The starting design was a nanobody (VHH) that sat against a helix and a neighbouring strand of a YolD-like family protein from Staphylococcus cohnii.

Target sequence: MERPILSEDQLNELNDTLVYKMFHDPSLTVSYYKDGYIENVEGIIHKVGDLEECLYIHVEDELRKISLMDIVDIK

Starting nanobody sequence: QVQLQESGGGLVQAGGSLRLSCAASGYTDSISGTGWYRQAPGKEREFVAAITSSGRTNYADSVKGRFTISRDNAKNTVYLQMNSLKPEDTAVYYCAALILYGSSAQYWGQGTQVTVSS

This is the structural model for those sequences.
Amino acid sequence: MERPILSEDQLNELNDTLVYKMFHDPSLTVSYYKDGYIENVEGIIHKVGDLEECLYIHVEDELRKISLMDIVDIK
Amino acid sequence: QVQLQESGGGLVQAGGSLRLSCAASGYTDSISGTGWYRQAPGKEREFVAAITSSGRTNYADSVKGRFTISRDNAKNTVYLQMNSLKPEDTAVYYCAALILYGSSAQYWGQGTQVTVSS
């Protein structure tokens, strides 16, 4: 499938969800585009990077890096 | 650099109300959200409420319906209106500001004591 394009409202909602997760409950499930598919990963927020605009999450003691432009949903 | 100053704490009888303020100063344009935590003696610090830069609010279950978080952008101040206070709400309340992008840093105030007598 092609890369999904999120609306401005969807992007704002993702940002608000990240803020809330960092304040309260950093466990999350991220849905993101990878090589023609939407993949899900479950983990604990570490941080959001500055220059590359990536989300860093801990998945089973590994640090996973996901580009913000690939994210389609966070729960 | 962001500095936060809490105010509005004090002693109040159960059923009463208080309004806490968190005034932000310094480099405030990058704040993505501001929240309140509290810590009672012998307990872990717990989340109370947060408001994002877009104005969305979230609350801990223990305070929903009783506490309201709001923001006055002109004053760079976030408020926590606390109604129907219970002895269990007794704690030091901390304001925290989050910068989501970049270093993803959190900045903390020094805390304000809220004591609810039965």
């Amino acid at each position: 499938m092609e890369r999904p394009i999120l609306s401005e409202d969807q992007l704002n909602e993702l940002n608000d969800t990240l803020v809330y997760k960092m304040f309260h409950d950093p466990s999350l499930t991220v849905s993101y585009y990878k090589d023609g598919y939407i993949e899900n990963v479950e983990g604990i927020i570490h941080k959001v990077g500055d220059l590359e605009e990536c989300l860093y999450i801990h998945v089973e003691d590994e640090l996973r890096k996901i580009s913000l432009m690939d994210i389609v949903d966070i729960k | 650099q962001v500095q936060l100053q809490e105010s509005g704490g004090g002693l109040v009888q159960a059923g009463g109300s208080l309004r806490l303020s968190c005034a932000a100063s310094g480099y405030t344009d990058s704040i993505s959200g501001t929240g309140w935590y509290r810590q009672a003696p012998g307990k872990e610090r717990e989340f109370v409420a947060a408001i994002t830069s877009s104005g969305r609010t979230n609350y801990a279950d223990s305070v929903k319906g009783r506490f309201t978080i709001s923001r006055d952008n002109a004053k760079n101040t976030v408020y926590l209106q606390m109604n129907s206070l219970k002895p269990e709400d007794t704690a030091v309340y901390y304001c925290a500001a989050l910068i989501l992008y970049g270093s993803s840093a959190q900045y903390w105030g020094q805390g304000t004591q809220v004591t609810v007598s039965s």

Residues are numbered sequentially along each chain, not by an antibody convention. All structures and binding effects were computed, and none was tested experimentally.

The nanobody's framework residues Tyr37 and Phe47, with Ala50 of CDR2, gathered around target Phe23. Further along CDR2, Thr52 and Ser54 hydrogen-bonded to target Asp16, and Asn58 rested against target Tyr20. In CDR3, Leu98, Leu100 and Tyr101 covered a hydrophobic surface formed by the target's Leu18, Val19, Met22, Phe23, Val48 and Leu68, while Ser104 hydrogen-bonded to the backbone of Val48.

## Candidate 1: CDR1 and CDR2

By the model's reckoning, p.Ser32Trp + p.Gly35Glu + p.Ser54Glu made a far weaker binder than the starting design. No reliable complex emerged. Originally, Ser32 and Gly35 had grazed target Val19 and Phe23, respectively, and Ser54 had bonded to Asp16. Glutamate beside that aspartate could cause repulsion, but no single mutation could be blamed.

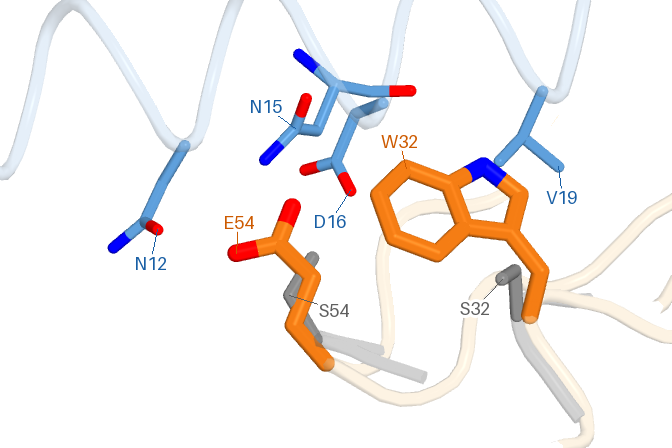
The p.Ser32Trp and p.Ser54Glu mutations, laid onto the earlier pose near target Asn12, Asn15, Asp16 and Val19, with old side chains gray, new ones orange and target residues blue. Dashes in these pictures mark polar contacts in a single prediction; a bond that most other predictions lack is treated as absent in the text.

## Candidate 2: position 100

The CDR3 mutation p.Leu100Ile seemed to hurt predicted binding. Leucine had reached target Leu18, Val19 and Val48. Isoleucine kept Val19 and found Met22 but lost the other two, while binder Tyr101 gained contact with target Asn15. The isomers are similarly hydrophobic, so isoleucine's branching nearer the backbone probably fitted less well.

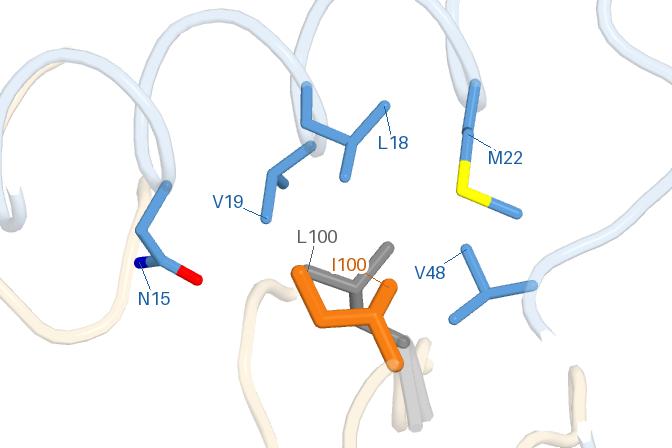
The p.Leu100Ile mutation with target Leu18, Val19, Met22 and Val48.

## Candidate 3: positions 35, 52 and 56

When p.Gly35Phe + p.Thr52Asn + p.Arg56Tyr was introduced, the computed verdict was severe impairment. The model could not place this variant with confidence. Thr52 and Arg56 had both lain against target Asp16, and Gly35 had been close to Phe23. Crowding at position 35 or disturbed polar contacts were plausible causes that could not be separated.

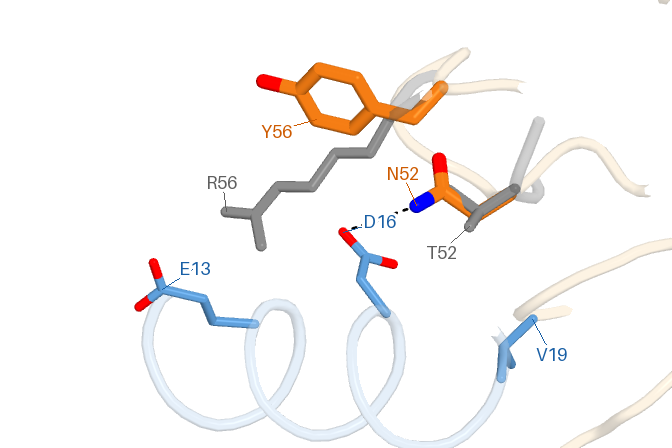
The p.Thr52Asn and p.Arg56Tyr mutations with target Glu13, Asp16 and Val19.

## Candidate 4: position 54

With p.Ser54Gly in CDR2, the nanobody was predicted to bind more loosely. Glycine lacks serine's hydroxyl, and the hydrogen bond to target Asp16 gave way to a glancing contact. Binder Tyr101 gained contact with target Asn15, apparently too little compensation.

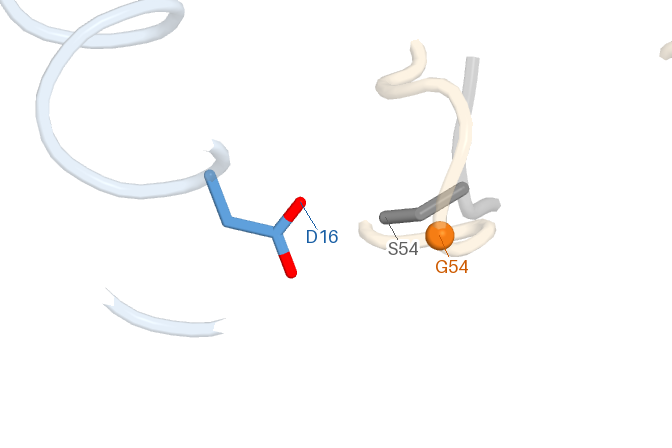
The p.Ser54Gly mutation beside target Asp16.

## Candidate 5: position 58

Carrying p.Asn58Tyr, the binder was improved in predicted binding. Both side chains lay against target Tyr20, but an aromatic ring probably offered it a broader surface than the small amide had. Although binder Leu100 lost contact with target Val19, this candidate became the current lead.

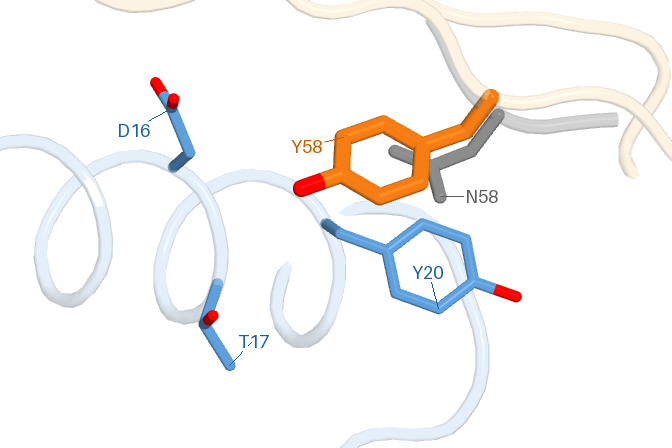
The p.Asn58Tyr mutation with target Asp16, Thr17 and Tyr20.

## Candidate 6: position 32

The model rated the p.Ser32Met variant a weaker binder than the current lead. Serine in CDR1 had only brushed target Val19, whereas methionine settled against Asn15. Setting a long, nonpolar side chain against a polar amide may have offered little in return for restricting its motion.

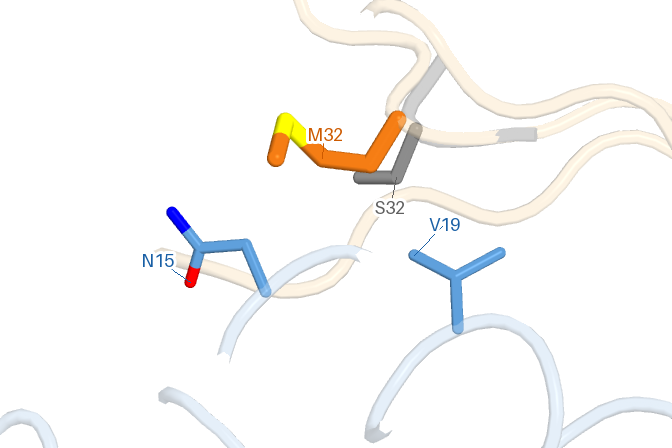
The p.Ser32Met mutation with target Asn15 and Val19.

## Candidate 7: CDR2 and CDR3

The combination p.Arg56Leu + p.Leu98Arg + p.Ser103Leu appeared to hurt predicted binding badly, and yielded no dependable binding geometry. Arg56 had met target Asp16, and Ser103 had skimmed Val48. Leu98 had nestled among target Val19, Met22 and Phe23, where a charge would be costly to bury, although that mutation was not tested alone.

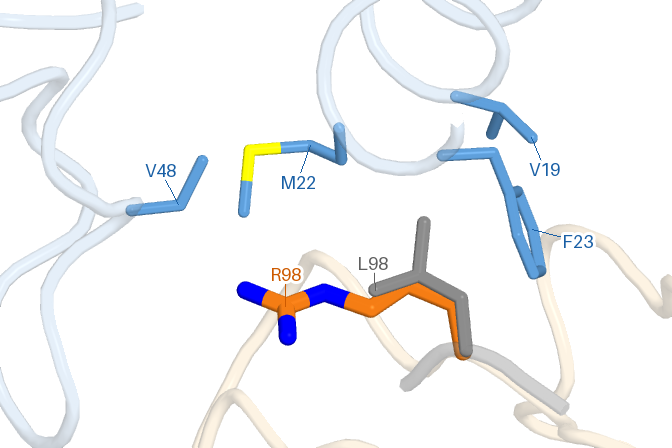
The p.Leu98Arg mutation with target Val19, Met22, Phe23 and Val48.

## Candidate 8: position 54

For p.Ser54Pro, the modelled verdict was impaired binding. Proline lay against target Asn12 and Asp16 but could not donate serine's hydrogen bond. As with glycine, the likely problem was losing that bond without an adequate replacement.

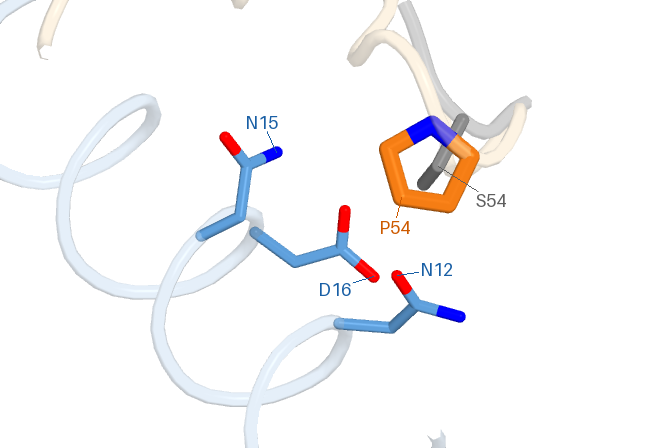
The p.Ser54Pro mutation with target Asn12, Asn15 and Asp16.

## Candidate 9: position 100

With p.Leu100Tyr, the nanobody was expected to bind much more loosely than the current lead. Tyrosine retained target Val48 and reached Val19 and Met22, but gave up Leu18. Neighbouring Tyr101 also lost a hydrogen bond that it made to target Asn15 in the lead, suggesting that the ring had displaced part of the loop.

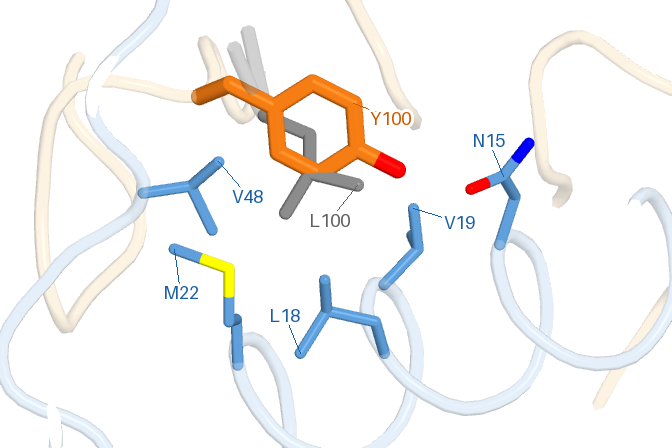
The p.Leu100Tyr mutation with target Asn15, Leu18, Val19, Met22 and Val48.

## Candidate 10: all three CDRs

Carrying p.Gly35Pro + p.Thr52Glu + p.Gly102Thr, the binder was greatly impaired in computed binding. Its position on the target was left uncertain. The glycines had lain near target Phe23 and the Val48–Asp50 segment, respectively, and their replacements would restrict the backbone. Glutamate also put a negative charge where Thr52 had bonded to target Asp16. Any of these could have contributed.

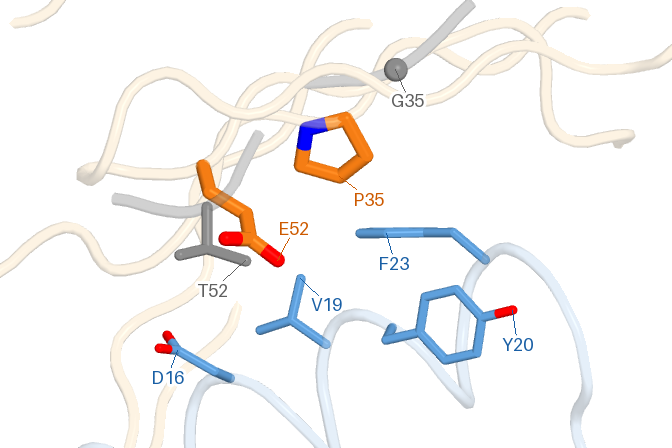
The p.Thr52Glu and p.Gly35Pro mutations with target Asp16, Val19, Tyr20 and Phe23.

## Candidate 11: position 58

By the model's estimate, p.Tyr58Leu gave a weaker binder than the current lead. Leucine still met target Tyr20, which gained contact with binder Thr52 but lost it with Phe47. Even new salt bridges from binder Arg56 to target Glu13 and Asp16 did not compensate. Together with the asparagine comparison, this suggested that tyrosine's ring mattered beyond simple hydrophobicity.

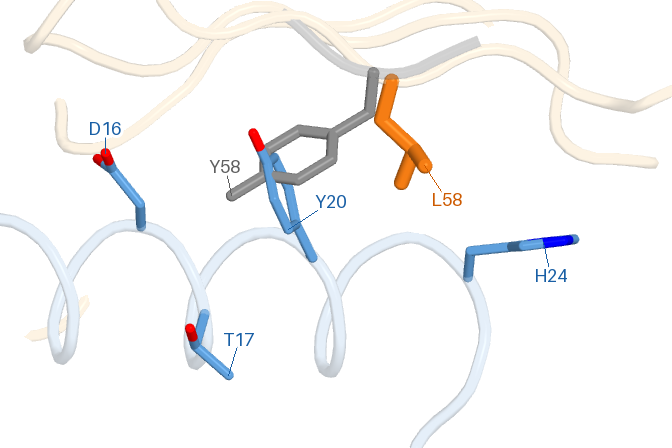
The p.Tyr58Leu mutation with target Asp16, Thr17, Tyr20 and His24.

## Candidate 12: CDR1 and CDR3

The set p.Gly35Tyr + p.Leu98Ile + p.Leu100Tyr seemed to harm predicted binding severely. No credible docked arrangement was found. It altered both leucines on the target's hydrophobic surface and put a ring in place of the glycine near Phe23. Since p.Leu100Tyr had been very damaging alone, little could be learned about its companions.

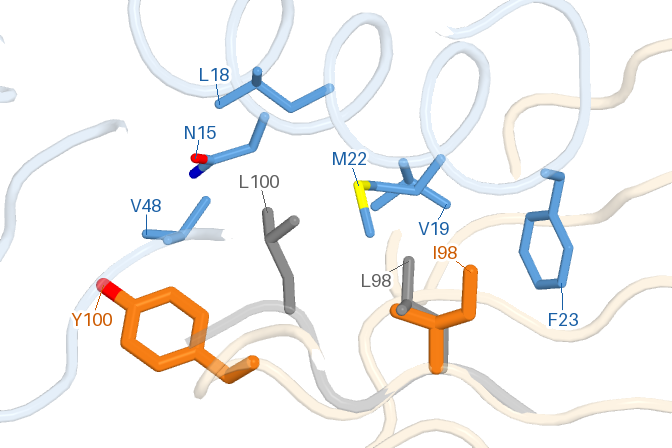
The p.Leu100Tyr and p.Leu98Ile mutations, laid onto the earlier pose near target Leu18, Val19, Met22, Phe23 and Val48.

## Candidate 13: position 105

When p.Ala105Thr was introduced, the computed verdict was improvement. Neither alanine nor threonine at this CDR3 position made a lasting contact with the target, so the contacts did not explain the gain. The mutation joined Tyr58 in the current lead.

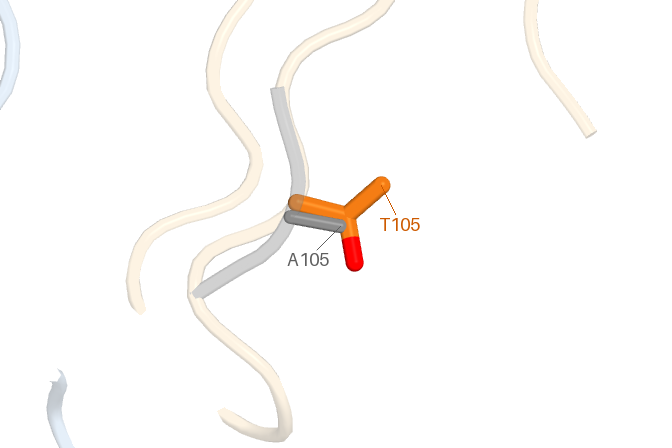
The p.Ala105Thr mutation, with no target residue close enough to be drawn.

## Candidate 14: positions 58, 101 and 104

With p.Tyr58His + p.Tyr101Phe + p.Ser104Thr, the nanobody was predicted to bind far more loosely. His58 stayed against target Tyr20 but lacked the hydrogen bond that the lead's Tyr58 made to the Asp16 backbone. Phe101 kept target Val48 but lost Leu68 and the hydrogen bond to Asn15. Thr104 preserved serine's contacts with target Lys47 and Val48 and added Met22, and binder Arg56 gained a salt bridge to Asp16. The lost interactions may have outweighed these gains, though no mutation's share was isolated.

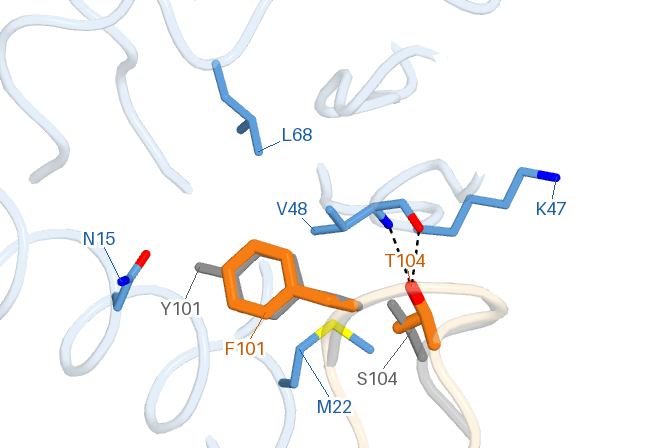
The p.Ser104Thr and p.Tyr101Phe mutations with target Asn15, Met22, Lys47, Val48 and Leu68.

## Candidate 15: position 32

Carrying p.Ser32Arg, the binder was poorer than the current lead in modelled binding. Arginine, like serine, only grazed target Val19, so the contacts offered no clear cause. Neither of the long side chains tried singly here had matched serine.

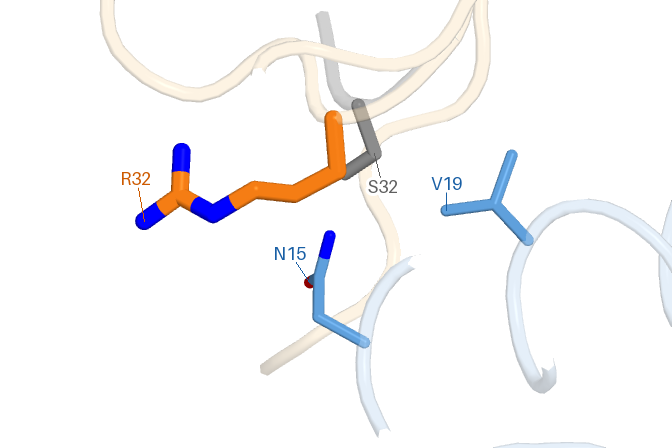
The p.Ser32Arg mutation with target Asn15 and Val19.

## Candidate 16: positions 50, 54 and 103

By the model's reckoning, p.Ala50Val + p.Ser54Arg + p.Ser103Gly made a stronger binder than the current lead. Val50 kept alanine's contact with target Phe23, using a larger hydrophobic side chain. Arg54 exchanged the hydrogen bond to target Asp16 for contact with Asn12, and brought positive charge to an acidic region. Where Ser103 had skimmed target Lys47 and Val48, Gly103 formed backbone-to-backbone hydrogen bonds with Val48 and Gly49, perhaps because glycine allowed a closer approach.

Binder Tyr58 lost its bond to the Asp16 backbone, so neither that bond nor the one from Ser54 was indispensable. All three mutations passed into the current lead, and the credit could not be divided among them.

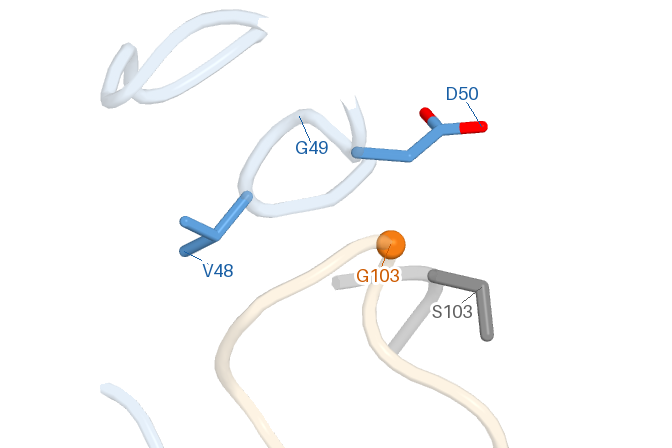
The p.Ser103Gly mutation with target Val48, Gly49 and Asp50.

## Candidate 17: position 100

The mutation p.Leu100Trp seemed to hurt predicted binding greatly. Tryptophan kept target Leu18 and Val48, added Val19 and Met22, and hydrogen-bonded to Asn15. Binder Tyr101, however, lost its hold on both Asn15 and Val48. As with tyrosine at position 100, a large ring apparently made its own contacts at its neighbour's expense.

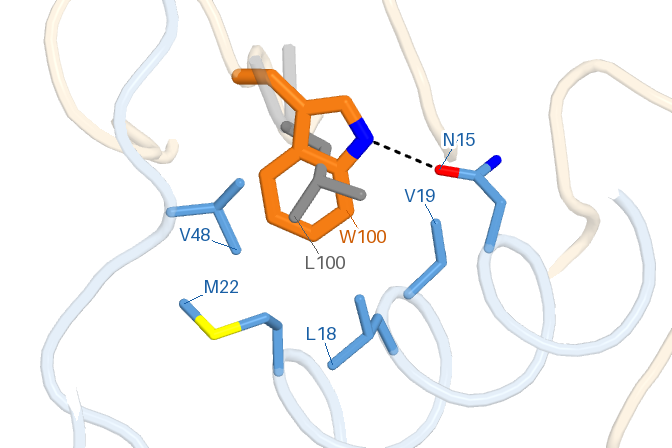
The p.Leu100Trp mutation with target Asn15, Leu18, Val19, Met22 and Val48.

## The resulting design

Candidate 16 was the best overall, carrying p.Ala50Val + p.Ser54Arg + p.Asn58Tyr + p.Ser103Gly + p.Ala105Thr. Its interface was modelled with confidence, and its predicted binding was far better than that of the starting design.

Final nanobody sequence: QVQLQESGGGLVQAGGSLRLSCAASGYTDSISGTGWYRQAPGKEREFVAVITSRGRTYYADSVKGRFTISRDNAKNTVYLQMNSLKPEDTAVYYCAALILYGGSTQYWGQGTQVTVSS

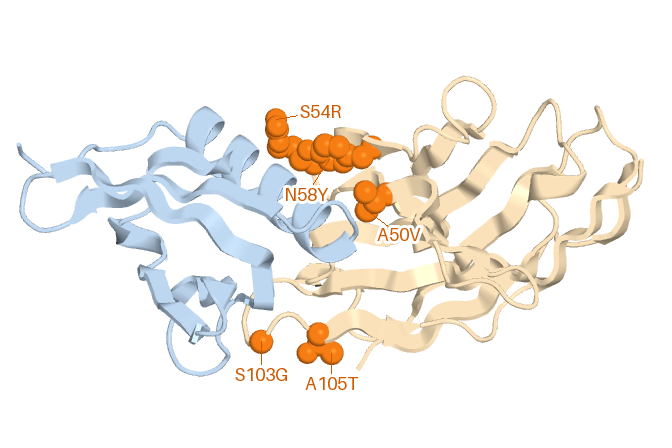
The whole final complex, with the target pale blue, the binder pale orange and side chains that differ from the start as orange spheres.

The predictions favored a closely fitted hydrophobic core. Binder Tyr37, Phe47, Val50 and Leu98 surrounded target Phe23, and Tyr58 suited target Tyr20 better than asparagine or leucine did. At position 100, leucine bridged target Leu18 and Val48 and outperformed every replacement, leaving Tyr101 to reach Asn15, Val48 and Leu68.

Around that core, the favored design offered hydrogen-bonding and positive side chains to the target helix: Thr52 at Asp16, Arg56 in a salt bridge with Glu13, and Arg54 at Asn12. Gly103 and Ser104 engaged the target backbone around Val48, although Gly103, like Val50 and Arg54, was supported only in combination. Thr105 helped without a steady contact.

The predictions argued against isoleucine or large rings at position 100, long side chains at 32, and glycine or proline at 54. Replacing Gly35, placing acidic residues near target Asp16 and putting a charge at position 98 also looked risky, though each appeared only alongside other mutations.